Q: What is the target, and where does the binder sit on it?

A: It is RecR, a bacterial recombination protein. The binder, a 124-residue nanobody, is modelled against a largely hydrophobic patch of helices and loops. None of these nanobodies has been made or assayed; structures and binding outcomes alike are predictions.

Q: Here are the sequences, numbered sequentially rather than by an antibody scheme.

Target: MVMVVEEPMDVVAFERGKKYQGVYHVLHGRISPLENIGPDELFINELLSRVKNTKEIIIATNPTMEGEATALYLNKKIKDLPAGRQVKISRLGMGIPTGADLDYADDMTLTQALEGRREI

Starting nanobody: QVQLVESGGGLVQAGDSLTLSCAASGRTPFFFNLGWFRQHPGKEREFVASISSIDDSTYYADSVKGRFTISRDDVKNMVYLQMNSLKPEDTAVYYCAAGLSLYGPRRPEKYDYWGQGTQVTVSS

In silico complex, binder last:
Amino acid sequence: MVMVVEEPMDVVAFERGKKYQGVYHVLHGRISPLENIGPDELFINELLSRVKNTKEIIIATNPTMEGEATALYLNKKIKDLPAGRQVKISRLGMGIPTGADLDYADDMTLTQALEGRREI
Amino acid sequence: QVQLVESGGGLVQAGDSLTLSCAASGRTPFFFNLGWFRQHPGKEREFVASISSIDDSTYYADSVKGRFTISRDDVKNMVYLQMNSLKPEDTAVYYCAAGLSLYGPRRPEKYDYWGQGTQVTVSS
Repeated sequence: MVMVVEEPMDVVAFERGKKYQGVYHVLHGRISPLENIGPDELFINELLSRVKNTKEIIIATNPTMEGEATALYLNKKIKDLPAGRQVKISRLGMGIPTGADLDYADDMTLTQALEGRREI
Repeated sequence: QVQLVESGGGLVQAGDSLTLSCAASGRTPFFFNLGWFRQHPGKEREFVASISSIDDSTYYADSVKGRFTISRDDVKNMVYLQMNSLKPEDTAVYYCAAGLSLYGPRRPEKYDYWGQGTQVTVSS
């Protein structure tokens, strides 16, 4: 089970809740037209190389326009892989307001988002 | 500077096909949506087709659905509009557009960059 996050600080936020038992993949950014950050600038290829050895991928990018764009891109790229048909892809179900940074969500809100994740 | 340049317009007869091309040049940002709009004489621009650079999702105006196909080539930085079974009602100036917003692919106000336009005229 791999949880995909935008930044290293997001790992700290989820580890604080102590409910997640899997490993992480850090993209080190998100797709952002305003910052001129495209997919090639993120650690996406490294994620794709892990798909064949992974049963579930949880996309936990932030609930922002950029986070949703990044999630959509990842979903498409993983599903296009031969191994992508065997992996379960979930998008984090959050009660966090749109635009909220994960760093400021309390531990209970992040736990509820993890348990409310939906397959996509 | 970002420049969008349309080509492939012209005069054709009803039932003919045309392919419009749009080249993006300069220091182009990452666009979420690429689209085609058209403007009939004396009218506002209307949506024709769009394609997402994120997941290749496509959208079409009802008036062109089944006749027009949008596509893109990331390597060449090109966007295409294949127009089949052209009708006199398709006569317009066609504009290529690119947007920095994920949302509203049918809405012209969501597109940030526009080409100069290419004339398509379909005679009866």

What touches what?

A: In the binder's CDR1 loop, Phe30 rests on target Ile31, Gly38 and Pro39, and Phe32 on Ile31, Pro33, Met65 and Ala69. In CDR2, Ile54 meets target Ile31, Leu72 and Tyr73, and Asp55 meets Lys76. In CDR3, Leu100 touches target Pro33, Leu102 spans Met65, Glu68, Ala69 and Leu72, and Tyr103 touches Met65.

Q: The binder substitution p.Phe32Tyr would impair recognition of the target. True?

A: Not true; predicted recognition improves. The ring still lies against target Pro33, Met65 and Ala69, and Tyr32 now hydrogen-bonds to the backbone of target Ile31. The added hydroxyl probably anchors a ring that already fits. This mutant becomes the running best.

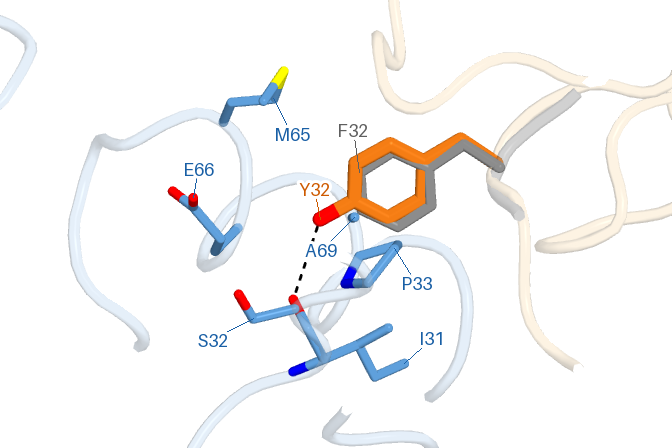
The p.Phe32Tyr substitution, old side chain gray and new orange, with target residues including Ile31, Pro33, Met65 and Ala69 in blue. Only one of the repeated predictions is pictured each time, with dashes for its possible hydrogen bonds; the text counts only contacts that most of the models share.

Q: Does p.Arg27Trp with p.Leu100Pro retain, exceed or fall short of the running best's binding?

A: It falls far short in the prediction. Binder Arg27 had a backbone hydrogen bond to target Asn36, and Leu100 covered target Pro33 and Leu34. The mutant cannot be placed reliably. Proline may distort CDR3, but either substitution could be responsible.

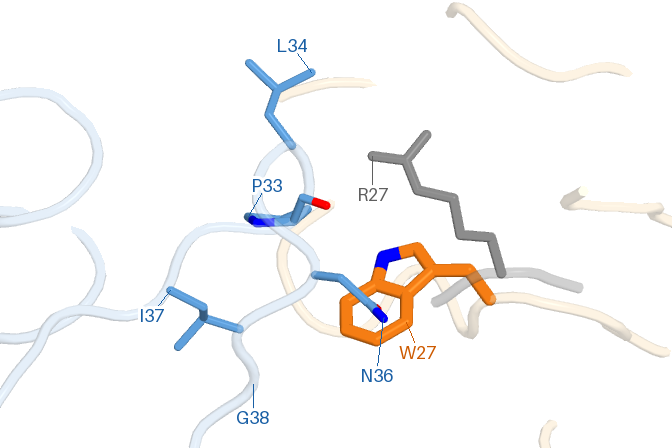
The p.Arg27Trp substitution, overlaid on the earlier pose, near target Pro33, Leu34 and Asn36.

Q: True or false: p.Tyr32Trp makes the nanobody a weaker binder.

A: True, it is predicted to be much weaker. No dependable arrangement replaces tyrosine's packing and its bond to target Ile31. Tryptophan lacks the hydroxyl and is probably too bulky here.

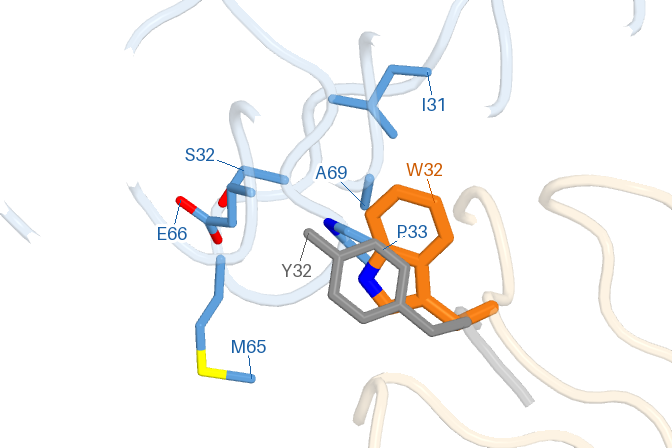
The p.Tyr32Trp substitution beside target Ile31, Pro33, Met65 and Ala69.

Q: Should p.Arg27Gly with p.Thr28Ser be avoided?

A: Not necessarily; the pair is computed to be about neutral. Binder position 27 loses its backbone hydrogen bond to target Asn36, while Ser28 bonds to the backbone of target Pro33, a residue threonine only grazed. The nanobody shifts, and one bond may offset the other. Neither substitution is kept.

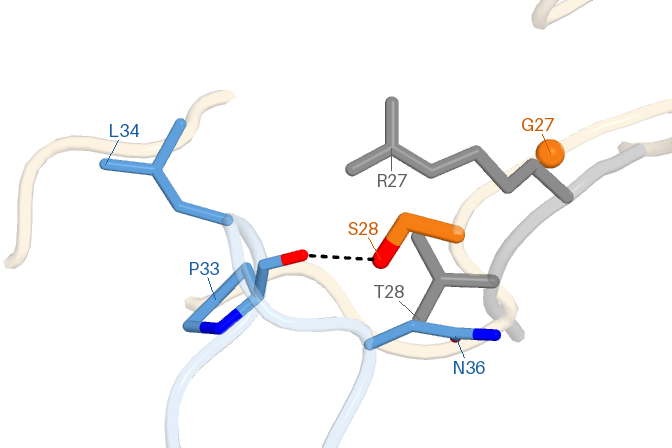
The p.Arg27Gly and p.Thr28Ser substitutions near target Pro33, Leu34 and Asn36.

Q: Is p.Tyr32Arg a gain, a loss or neutral for binding?

A: A large predicted loss, with no trustworthy placement. A flexible, charged side chain seems a poor replacement for a ring among the target's nonpolar Pro33, Met65 and Ala69.

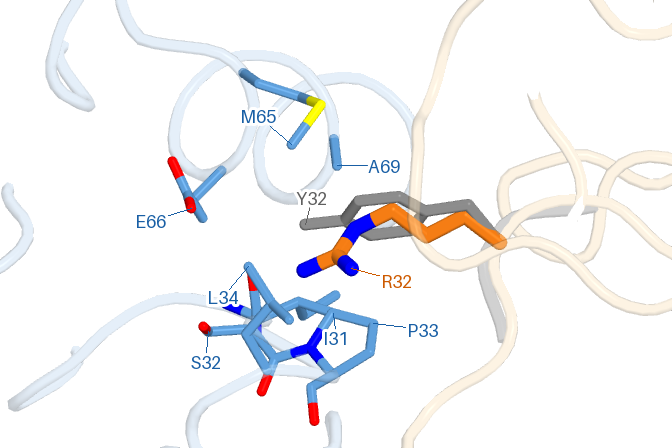
The p.Tyr32Arg substitution, overlaid on the earlier pose, with target Ile31, Pro33 and Met65.

Q: Does p.Asp55Glu with p.Tyr103Trp reduce affinity?

A: Yes, predicted affinity drops sharply. Binder Asp55 lay against target Lys76, and Tyr103 against target Met65; the new contacts are uncertain. Both side chains grow, so crowding is plausible, but the pair cannot show where.

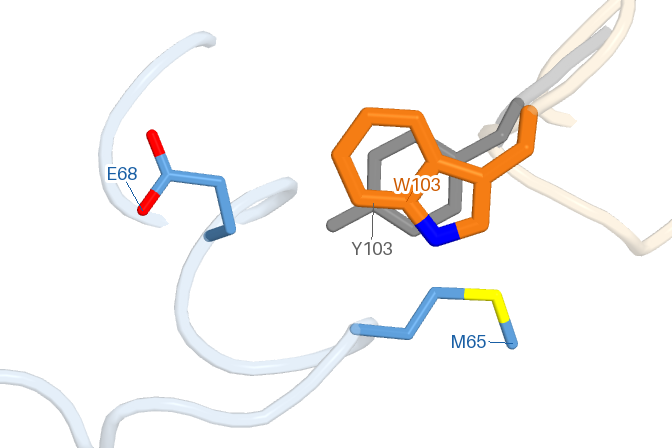
The p.Tyr103Trp substitution, overlaid on the earlier pose, by target Met65 and Glu68.

Q: Suppose I say p.Asp55Trp would impair recognition. True?

A: True, modelled recognition is severely impaired, and the nanobody finds no clear position. A small acid beside the target's positive Lys76 becomes a large neutral ring, which may spoil both fit and charge pairing.

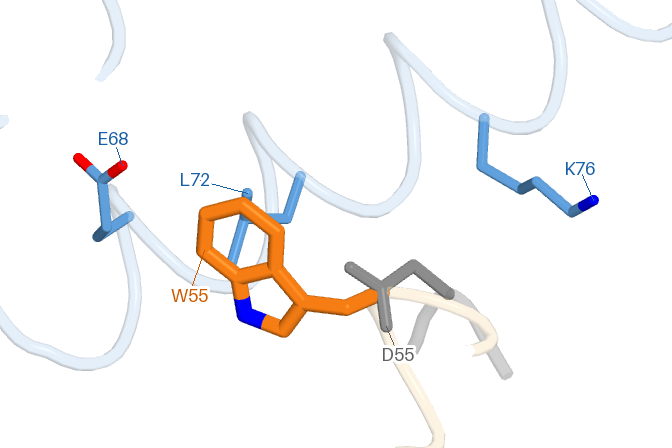
The p.Asp55Trp substitution, overlaid on the earlier pose, near target Glu68, Leu72 and Lys76.

Q: Does p.Ile54Phe with p.Leu102Ile match, exceed or fall short of the running best?

A: Its computed binding falls far short, without a reliable complex. Binder Ile54 touched target Ile31, Ala69, Leu72 and Tyr73, while Leu102 lay along the same helix as the last three. Both replacements are hydrophobic, suggesting that shape matters at one or both positions.

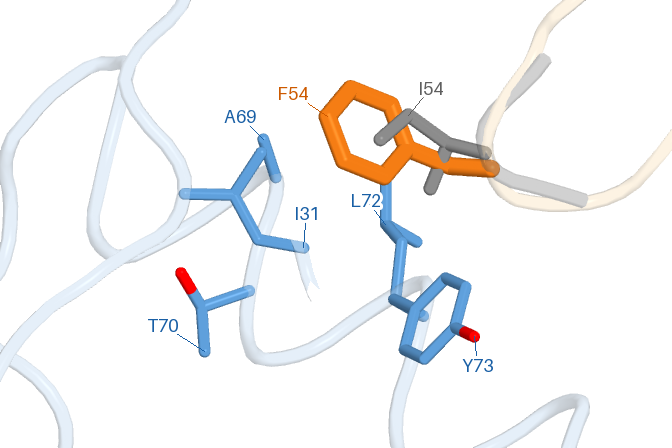
The p.Ile54Phe substitution, overlaid on the earlier pose, with target Ile31, Ala69, Leu72 and Tyr73.

Q: True or false: p.Ile54Leu weakens binding.

A: False, binding is predicted to strengthen. Leucine keeps the contacts with target Ala69, Leu72 and Tyr73 but drops Ile31, so contacts alone don't explain the gain. Its branching may suit the helix surface better. Leu54 joins Tyr32 in the running best.

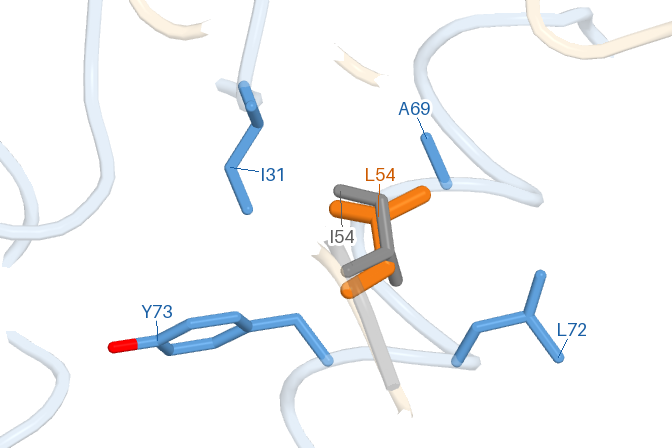
The p.Ile54Leu substitution beside target Ile31, Ala69, Leu72 and Tyr73.

Q: Should p.Leu54Asn with p.Asp56Asn be avoided?

A: Yes, expected binding drops steeply, and the placement becomes doubtful. Binder Leu54 covered target Ala69, Leu72 and Tyr73, whereas Asp56 only brushed target Lys76. A polar amide probably suits that patch poorly, though the lost charge could also matter.

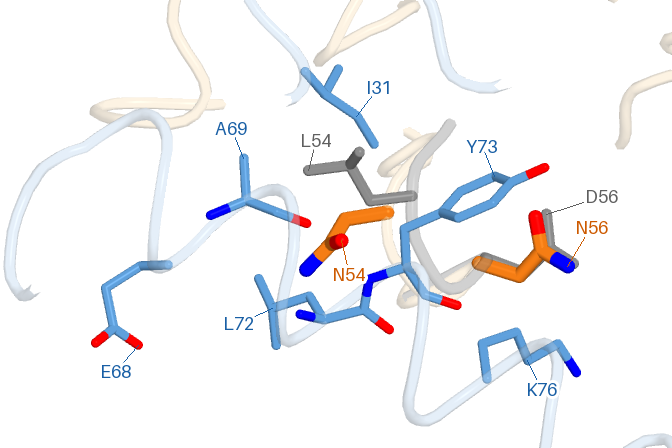
The p.Leu54Asn and p.Asp56Asn substitutions, overlaid on the earlier pose, near target Leu72, Tyr73 and Lys76.

Q: How would you label p.Arg27Lys with p.Leu54Arg: gain, loss or neutral?

A: Loss, and a large one in the prediction, with the new contacts unresolved. Binder Arg27 hardly reached target Asn36, so a charge on Leu54's hydrophobic footing is the likelier cause, although it isn't isolated here.

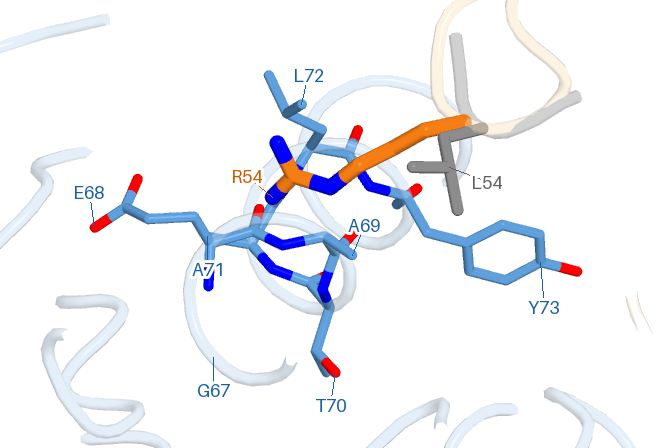
The p.Leu54Arg substitution, overlaid on the earlier pose, by target Ala69, Leu72 and Tyr73.

Q: Does p.Pro29Ile lower affinity?

A: Yes, computed affinity is far lower, and no convincing complex forms. Binder Pro29 only skimmed target Pro33 and Asn36, which doesn't account for that. Its rigid ring may hold CDR1 in shape.

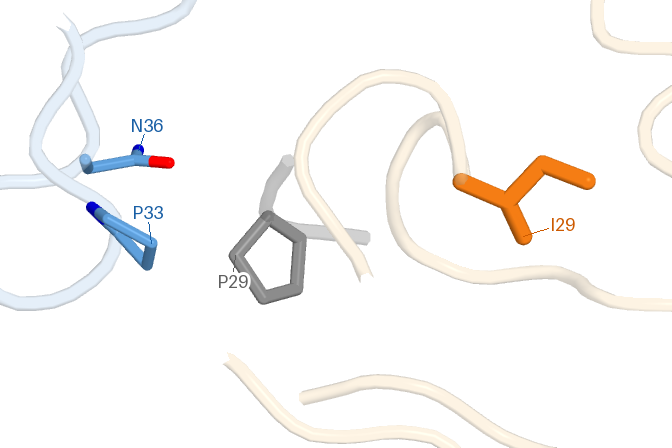
The p.Pro29Ile substitution, overlaid on the earlier pose, near target Pro33 and Asn36.

Q: Recognition would suffer with p.Leu54Lys. True?

A: True, it is predicted to suffer greatly. Leucine's packing against target Ala69, Leu72 and Tyr73 gives way to no settled arrangement. This lone substitution supports the inference that the patch disfavors a positive charge.

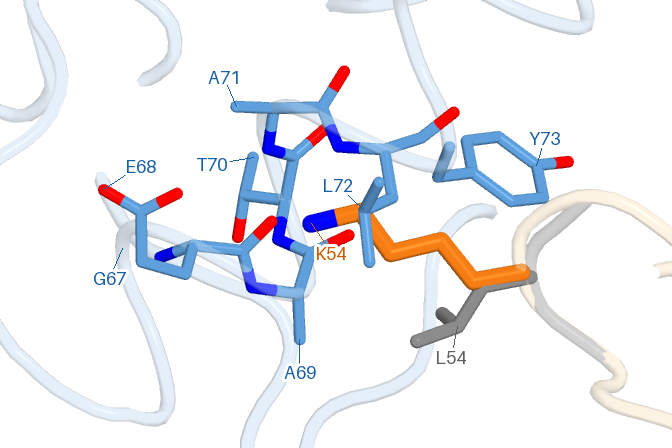
The p.Leu54Lys substitution, overlaid on the earlier pose, with target Ala69, Leu72 and Tyr73.

Q: Does p.Asp55Glu alone retain, exceed or fall short of the running best's binding?

A: It is computed to fall far short. Binder residue 55 moves from target Lys76 to Leu72, which binder Leu102 also picks up. The charge is unchanged, so the extra carbon probably carries the acid from a favorable neighbor onto a nonpolar one.

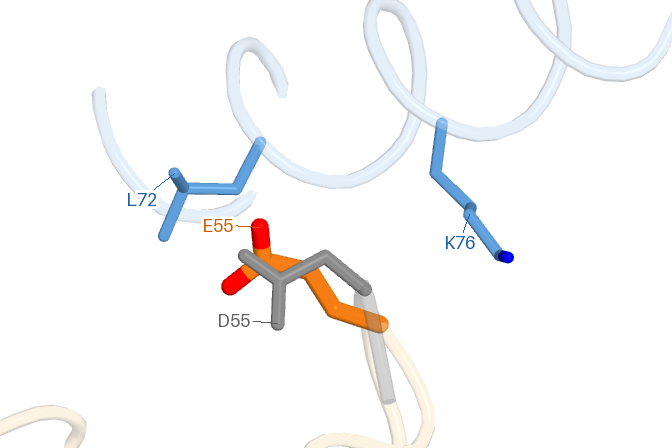
The p.Asp55Glu substitution beside target Leu72 and Lys76.

Q: True or false: p.Asp55Trp weakens binding now that the binder has Leu54.

A: True, predicted binding is again much weaker. Aspartate's contact with target Lys76 has no reliable successor, so the neighboring leucine apparently doesn't help accommodate tryptophan.

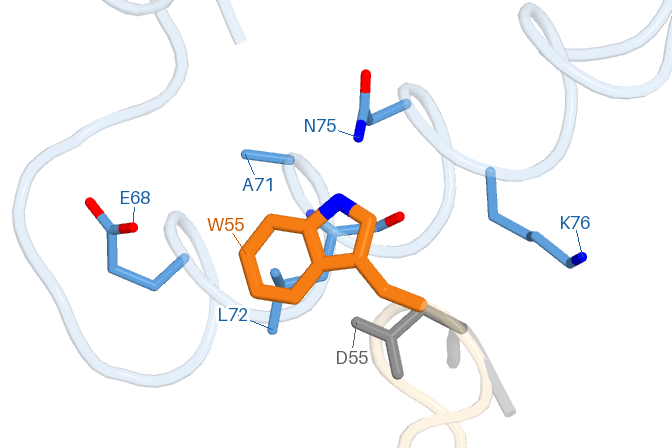
The p.Asp55Trp substitution, overlaid on the earlier pose, near target Leu72, Asn75 and Lys76.

Q: Is p.Tyr32His with p.Leu54Thr one to avoid?

A: Yes, modelled binding drops heavily, leaving the position uncertain. Histidine may not reach the target Ile31 backbone as tyrosine did, and threonine offers target Leu72 and Tyr73 less nonpolar surface. Their effects can't be separated.

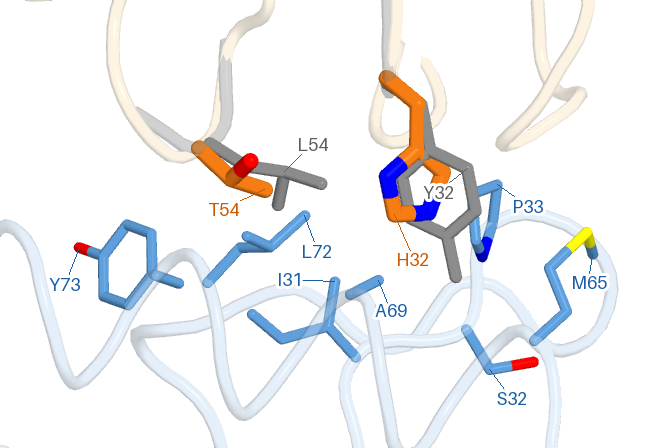
The p.Tyr32His and p.Leu54Thr substitutions, overlaid on the earlier pose, with target Ile31, Pro33, Leu72 and Tyr73.

Q: Gain, loss or neutral: p.Ser53Gly with p.Pro108Glu?

A: A predicted gain. Neither binder position, in CDR2 and CDR3 respectively, holds a lasting target contact before or after, though binder Pro29 now settles on target Pro33. The loops may adjust indirectly, but neither substitution can take the credit alone. Both enter the running best.

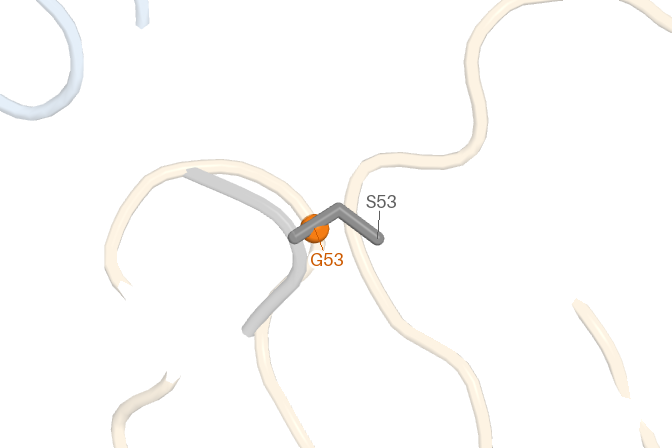
The p.Ser53Gly substitution, with no target residue close enough to draw.

Q: Does p.Tyr32Arg with p.Tyr103Phe reduce affinity?

A: Yes, expected affinity falls greatly, with no credible placement. Binder Tyr32 supplied packing and the bond to target Ile31, while Tyr103 only grazed target Met65 and Glu68. Since Arg32 alone was already damaging, this says little about Phe103.

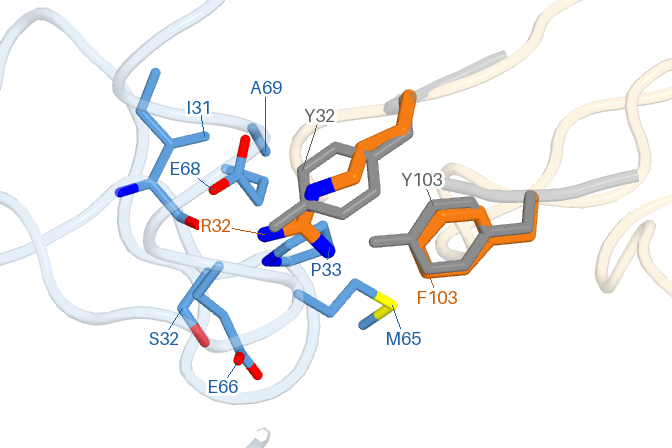
The p.Tyr32Arg and p.Tyr103Phe substitutions, overlaid on the earlier pose, near target Ile31, Pro33, Met65 and Glu68.

Q: Which design is best overall?

A: The one carrying p.Phe32Tyr, p.Ser53Gly, p.Ile54Leu and p.Pro108Glu. It is predicted to bind far better than the start, with a confidently modelled interface.

Final nanobody: QVQLVESGGGLVQAGDSLTLSCAASGRTPFFYNLGWFRQHPGKEREFVASISGLDDSTYYADSVKGRFTISRDDVKNMVYLQMNSLKPEDTAVYYCAAGLSLYGPRREEKYDYWGQGTQVTVSS

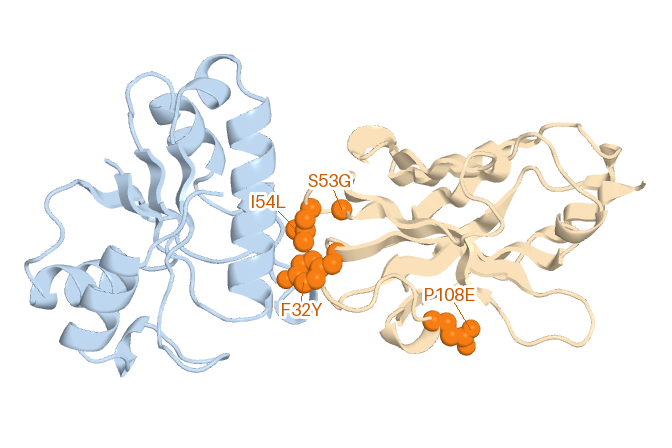
The whole final complex, target pale blue and binder pale orange, with side chains that differ from the start as orange spheres.

Q: What does this target want from a binder?

A: The predictions favor closely fitted hydrophobic packing with a few well-placed polar groups. At binder position 32, that means tyrosine, covering target Pro33, Met65 and Ala69 while bonding to the Ile31 backbone. Position 54 favors a medium aliphatic side chain, leucine over isoleucine, which in the final model meets target Ile31, Ala69, Leu72 and Tyr73. Position 55 favors the short aspartate beside target Lys76.

Around them, binder Pro29 and Leu100 rest on target Pro33, Phe30 on target Ile31, Pro39 and Tyr73, and Leu102 on target Met65, Glu68 and Ala69. Binder Gly53 and Glu108 are supported only as a pair.

The predictions argue against giving the binder tryptophan or arginine at 32, lysine at 54, glutamate or tryptophan at 55, or isoleucine at 29. Other polar or bulky residues at 54 also look unfavorable, though that evidence comes only from paired substitutions.